# Reading a minibinder interface on a death-on-curing protein

The target is a bacterial death-on-curing family protein, or possibly one domain of it. Its binding site is mostly helical, with both nonpolar and charged side chains.

Target sequence: MKWIDRRVLLLLQEESLAEQGGASGLRDEGLLDSALARPLNVSLYEQPDAARLAPAYGLGLAKNHAFVDANKRVAFLAVGFFLAIIGYRLRAKQSDATLVML

Starting minibinder, 81 residues: PTNREKQDDFIDGLINEPDETEKFFEDRLKKAGPNEDYIELDARAAILLKAVDAGASDAVLRKAVRDVLKDNTKLLLFLLN

Folding the sequences together gives this model.
Amino acid sequence: MKWIDRRVLLLLQEESLAEQGGASGLRDEGLLDSALARPLNVSLYEQPDAARLAPAYGLGLAKNHAFVDANKRVAFLAVGFFLAIIGYRLRAKQSDATLVML
Amino acid sequence: PTNREKQDDFIDGLINEPDETEKFFEDRLKKAGPNEDYIELDARAAILLKAVDAGASDAVLRKAVRDVLKDNTKLLLFLLN
């Protein structure tokens, strides 16, 4: 299973702040570590699929509030980022988009 | 609701109503039919994963993250509609 790298999450915050403003950085590194452990723990105990693991990122990042700002935005982006790195891709039609598993 | 409001509602749902929100997400993900058309998202994700594995600089990773983000938000908004 491929996991979202810590550096990627920090970059997602920076991208969110470039659009909405706010202060960069972490409130607490331990809260970020705990949020990232959530999908790993789900993986160890539940034998989950993407439908379970992707929201686990969103919940942990939003609830733990590890960043100074943009916590909900990073949480949202992380859900989609996990789907992308494990092989989900957007099928583009002119007015329609469909998710495809690789 | 606006795209931003849909995003916030999904995240608030994960916090406040996790079982129901996870079920909603699962149902939407399963409804996404197999179909092909996007190589660009797959290639961007592969480039990002290679950059992470190689220990790439922040500048290289930032570009790779931005490239994935262009379609990532569309993917999630598609699932939430």

All structures here are predictions, and every change in binding is a computational model's assessment of them rather than a measurement. Each candidate makes one or two swaps in the binder and is compared with the parent sequence, the best design so far.

## The surface around target P55 and F76

What happens with F25M and L76V, when binder F25 rests on target A51, A54, P55, V79 and L83, and binder L76 on target F76, V79 and G80?

The modelled interaction gets weaker. M25 loses target A51 and A54, and V76 loses target V79. Either loss of nonpolar coverage could be responsible.

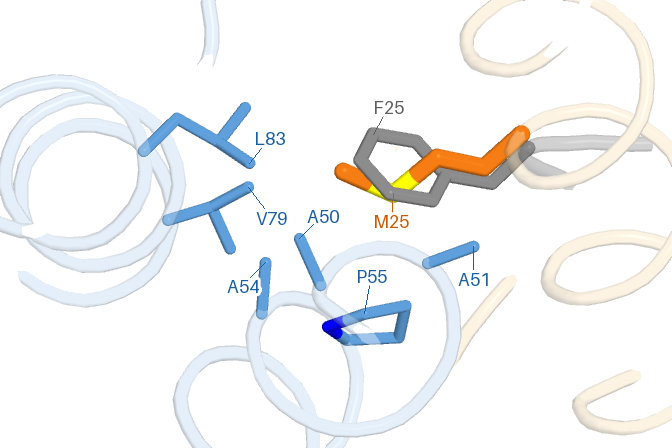
F25M near target A51, A54, P55 and V79, with the old side chain gray, the new one orange and target residues blue. In every panel, a dashed line is a polar contact in that particular model; the text goes by what most predictions agree on, which may be fewer bonds.

What if F25M comes with D12Q, which replaces an aspartate salt-bridged to target K72?

This candidate is predicted to bind worse. Q12 hydrogen-bonds to K72, while M25 touches only target P55. Both methionine candidates suggest that a broad ring suits this patch, though neither isolates the swap.

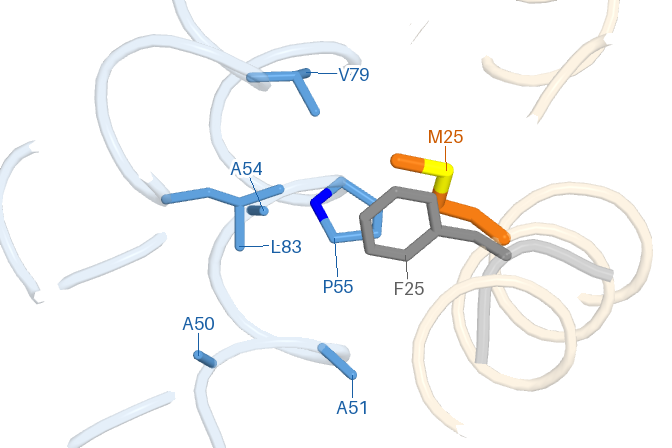
F25M beside target A51, P55, V79 and L83.

How does L76Q fare, putting an amide where leucine meets target F76, V79 and G80?

Predicted binding is about the same. Q76 gives up target V79, keeps the other contacts and hydrogen-bonds to the backbone of target F76, which may offset the lost packing. The parent sequence stays.

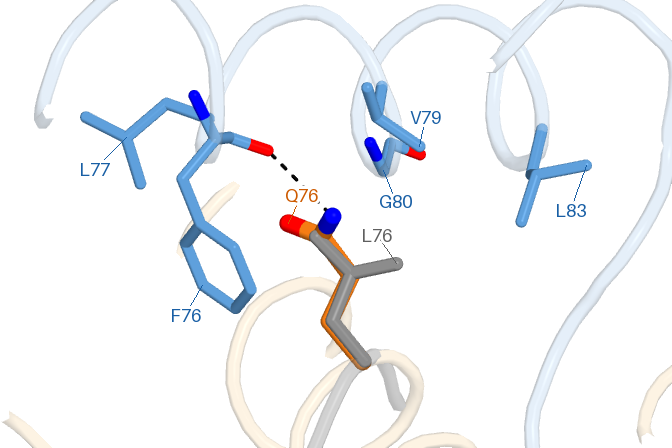
L76Q beside target F76, V79 and G80.

## Helix 2 charges and contacts on helices 3 and 4

Binder E26 touches target A51 near the like-charged D49, and binder L75 meets target L83 and L90. What do E26R and L75F do?

Together they are predicted to strengthen binding, and both enter the parent sequence. R26 forms a salt bridge with D49, while F75 adds target Y88 and L99. Charge pairing, wider packing or both may contribute.

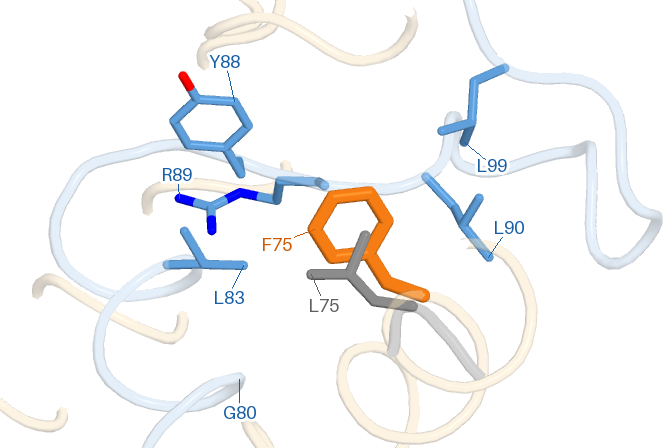
L75F among target L83, Y88, L90 and L99.

What follows from E22K and L49Y, given that binder E22 pairs with target R52 and binder L49 lies against target K2?

The pair is computed to be unfavorable. K22 puts a positive charge beside R52, which plausibly outweighs Y49's contact with target I85 and its hydrogen bond to the backbone of target W3.

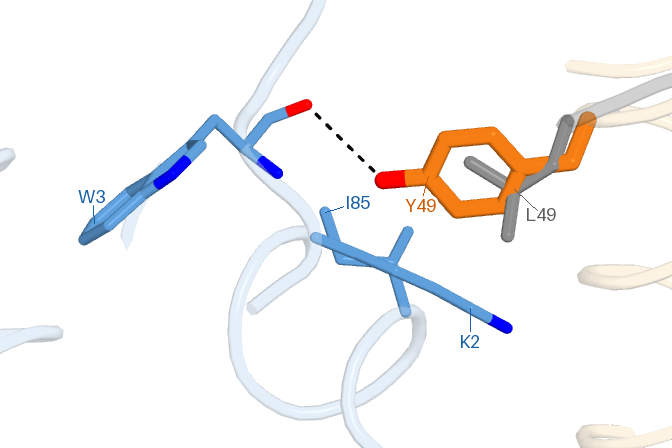
L49Y near target K2, W3 and I85.

How about R26P and F78S, where the arginine meets target D49 and A51, and the phenylalanine target A97 and L99?

The modelled interaction gets much weaker. Neither new residue holds a consistent contact, and the binder shifts. Proline may disrupt helix 2 and serine removes a large nonpolar surface, but their effects cannot be separated.

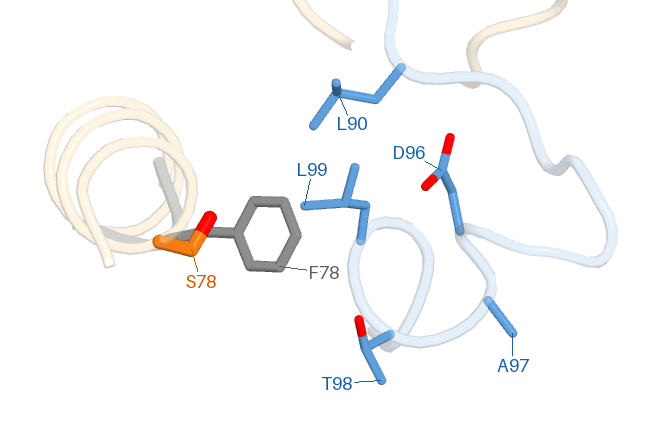
F78S near target A97 and L99.

Suppose R26E reverses the charge facing target D49, while Y38S removes a ring lying on target R91. What results?

Predicted binding hardly moves, and neither swap is kept. E26 again sits near a like charge, and S38 has no lasting contact. This suggests that the D49 salt bridge matters little and L75F supplies more of the earlier gain.

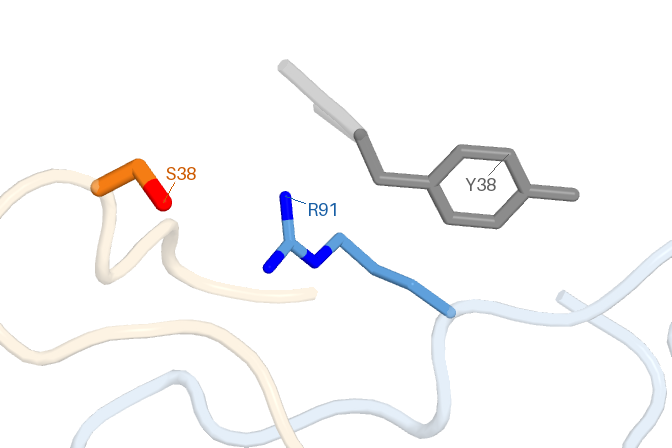
Y38S near target R91, with the old binder laid onto the new pose.

## Helices 1 and 4 around the target's central helix

Binder L69 lies against target L12 and F81. What does L69K do?

It is computed to be roughly neutral and is not retained. K69 touches target E15 and L77 and forms a salt bridge with target E19. Repulsion from nearby target R73 and the lost leucine packing may cancel that benefit.

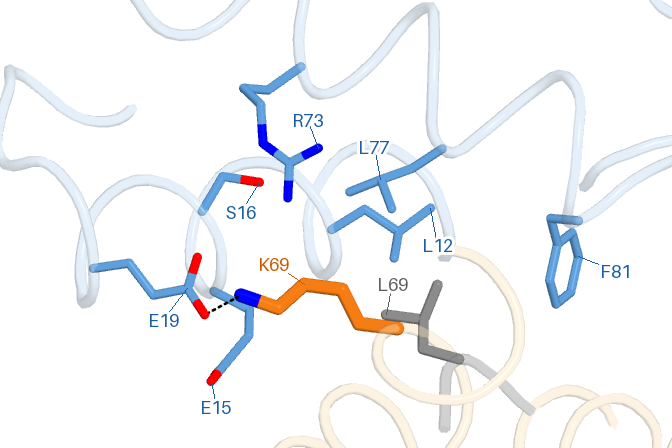
L69K among target L12, E15, E19, R73 and F81.

What is the effect of I11E and L41S, when binder I11 nestles against target K72, A75 and F76, and binder L41 touches target R89?

The candidate is predicted to bind far worse. S41 still reaches R89, but E11 loses A75. Placing a carboxylate in a largely nonpolar spot is the likelier cause, even with a lysine nearby, although L41S may contribute.

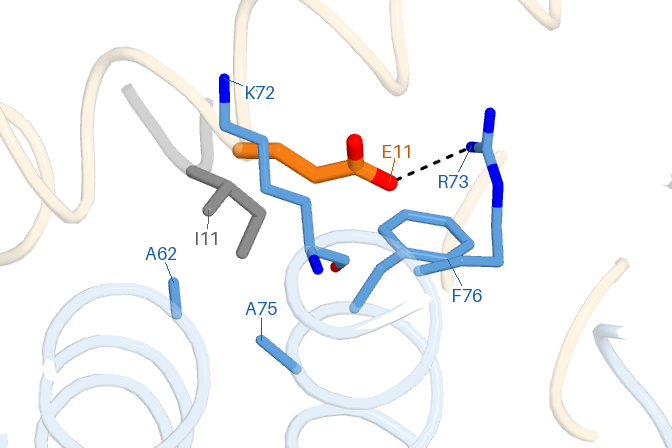
I11E beside target K72, A75 and F76.

What about I11V at that same spot, together with F10S, which replaces a ring resting on target V79?

These swaps are computed to be strongly unfavorable. The binder cannot be placed reliably, so its new contacts are unknown. Shrinking two adjacent hydrophobic side chains probably deprives helix 1 of an anchor.

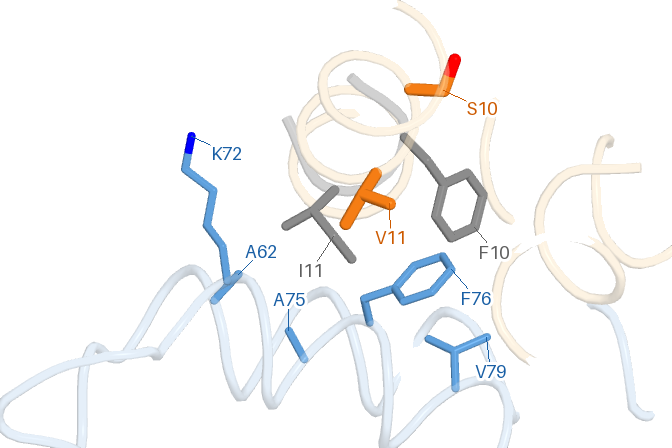
I11V and F10S laid onto the earlier pose, near target A75, F76 and V79.

Binder N72 touches target G80 and A84 and hydrogen-bonds to the G80 backbone. How does N72I fare?

The modelled interaction gets stronger, and I72 joins the parent sequence. It fits against target L77, G80 and F81. Glycine leaves room on a helix surface, and filling that space with a nonpolar group appears worth more than the hydrogen bond.

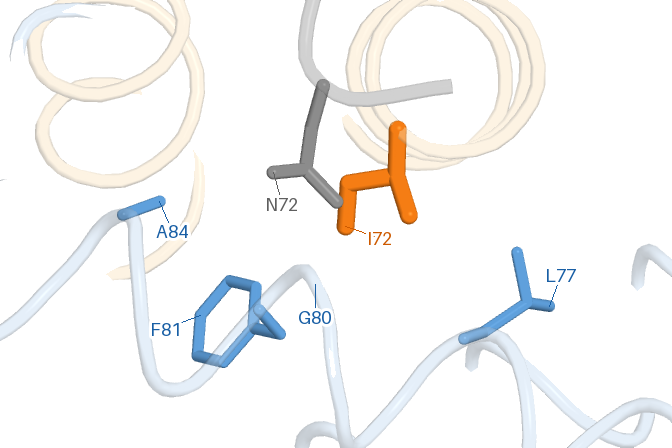
N72I beside target L77, G80, F81 and A84.

What do R66E and L79K do, when binder R66 leans on target E15 and binder L79 has no regular partner?

They are predicted to weaken binding. K79 reaches target A92, but E66 faces the negative E15, and binder E22 loses its salt bridge to target R52. Poorer charge matching is a reasonable explanation.

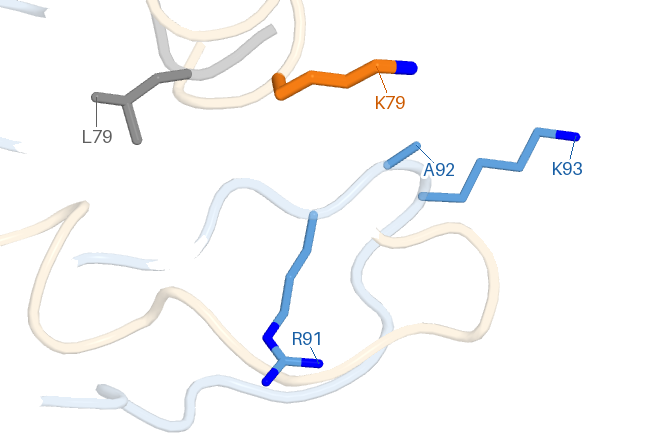
L79K near target R91, A92 and K93, with the old binder laid onto the new pose.

Binder Q7 hydrogen-bonds to target R73 and touches target F76. What comes of Q7V?

The modelled interaction is essentially unchanged, so Q7 stays. Valine preserves the F76 contact, suggesting that the hydrogen bond is dispensable.

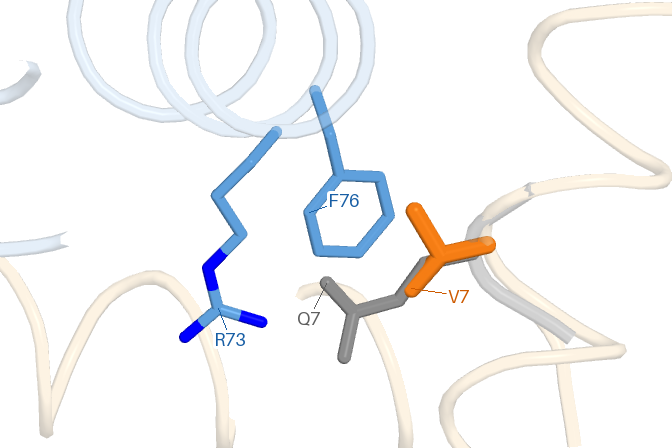
Q7V beside target R73 and F76.

## Binder position 26 and helix 4

What if R26T replaces the partner of target D49, while L77R replaces a leucine that only grazes target F76?

Predicted binding is worse. T26 keeps target A51 without the salt bridge, and R77 finds no stable partner. Since the bridge seems expendable, these contacts explain little. Threonine's poor fit in helices, or packing lost elsewhere on target F76 and V79, may matter.

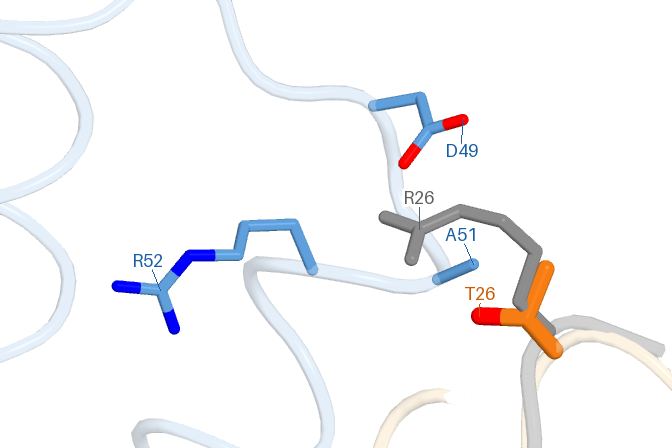
R26T near target D49, A51 and R52.

How does R26Y, at the same position, combine with I72V, which shortens the side chain against target L77, G80 and F81?

The candidate is predicted to bind about as well as the parent sequence, which stands. Y26 touches target A51, and V72 holds L77 and G80 without F81. A smaller nonpolar residue seems adequate here, at least in this pairing.

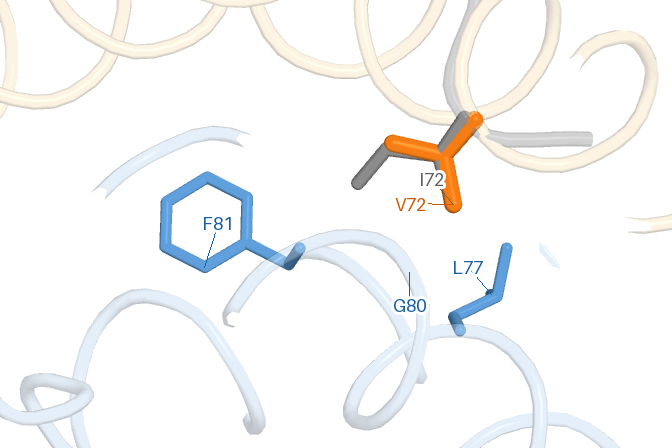
I72V beside target L77, G80 and F81.

## The stretch around target Y88 and R89

Binder Y38 now just brushes target L90, R91 and A92, while binder F75 meets target L83 and L90. What do Y38S and F75L do?

The modelled interaction weakens. S38 touches target R89, and L75 keeps only L90. Because Y38S is tolerated in an earlier pairing, losing the ring at position 75 is the likelier cause, though the parent sequence differs.

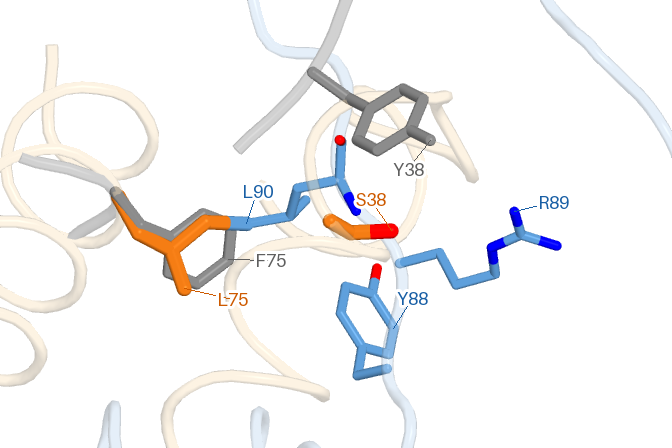
Y38S and F75L near target Y88, R89 and L90, with the old binder laid onto the new pose.

What happens with D42I and L69K, when binder D42 forms a salt bridge with target R89 and binder L69 now touches target E15 and L77?

The pair is computed to be favorable, and both swaps are kept. I42 settles against target A84, G87 and Y88, while K69 adds target S16 and a salt bridge to target E19. Binder Y38 also gains packing and a backbone hydrogen bond at target L83. Since L69K alone is neutral in an earlier parent sequence, D42I may be the main contributor, but the two could cooperate.

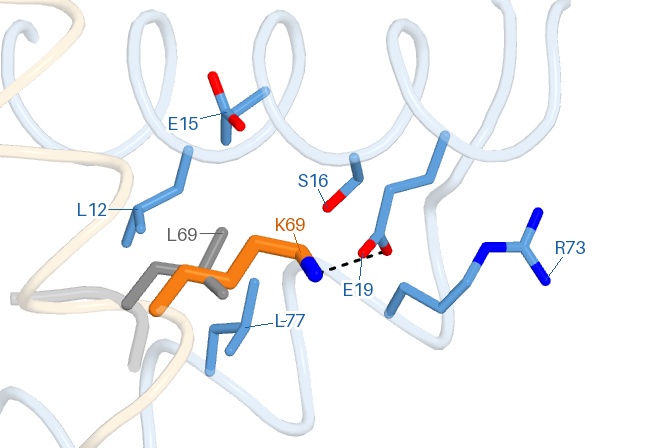
L69K among target E15, S16, E19 and L77.

## The whole interface

The best design carries E26R, D42I, L69K, N72I and L75F, and is predicted to bind far better than the start, with a confidently modelled interface.

Final sequence: PTNREKQDDFIDGLINEPDETEKFFRDRLKKAGPNEDYIELIARAAILLKAVDAGASDAVLRKAVRDVKKDITKFLLFLLN

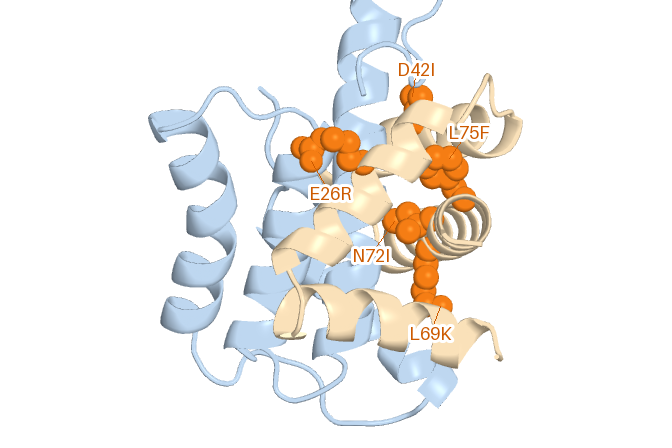
The final complex, with the target pale blue, the binder pale orange and side chains that differ from the start as orange spheres.

The predictions favor broad nonpolar coverage of the target around P55 and from A75 to Y88. On the binder, that means bulky hydrophobic residues at 10 and 11, an aromatic ring at 25, a branched nonpolar side chain at 72 and probably another at 42. Phenylalanine also appears preferable at 75, although it has no steady contact in the final model.

Around this core, the predictions favor keeping binder E22 opposite target R52 and binder R66 opposite target E15, while binder positions 7, 26, 69 and 76 accept some variety. Judging from paired swaps, they disfavor reversing the charges at 22 and 66, placing a charge at 11, shrinking the helix 1 anchors, and combining proline at 26 with loss of the ring at 78.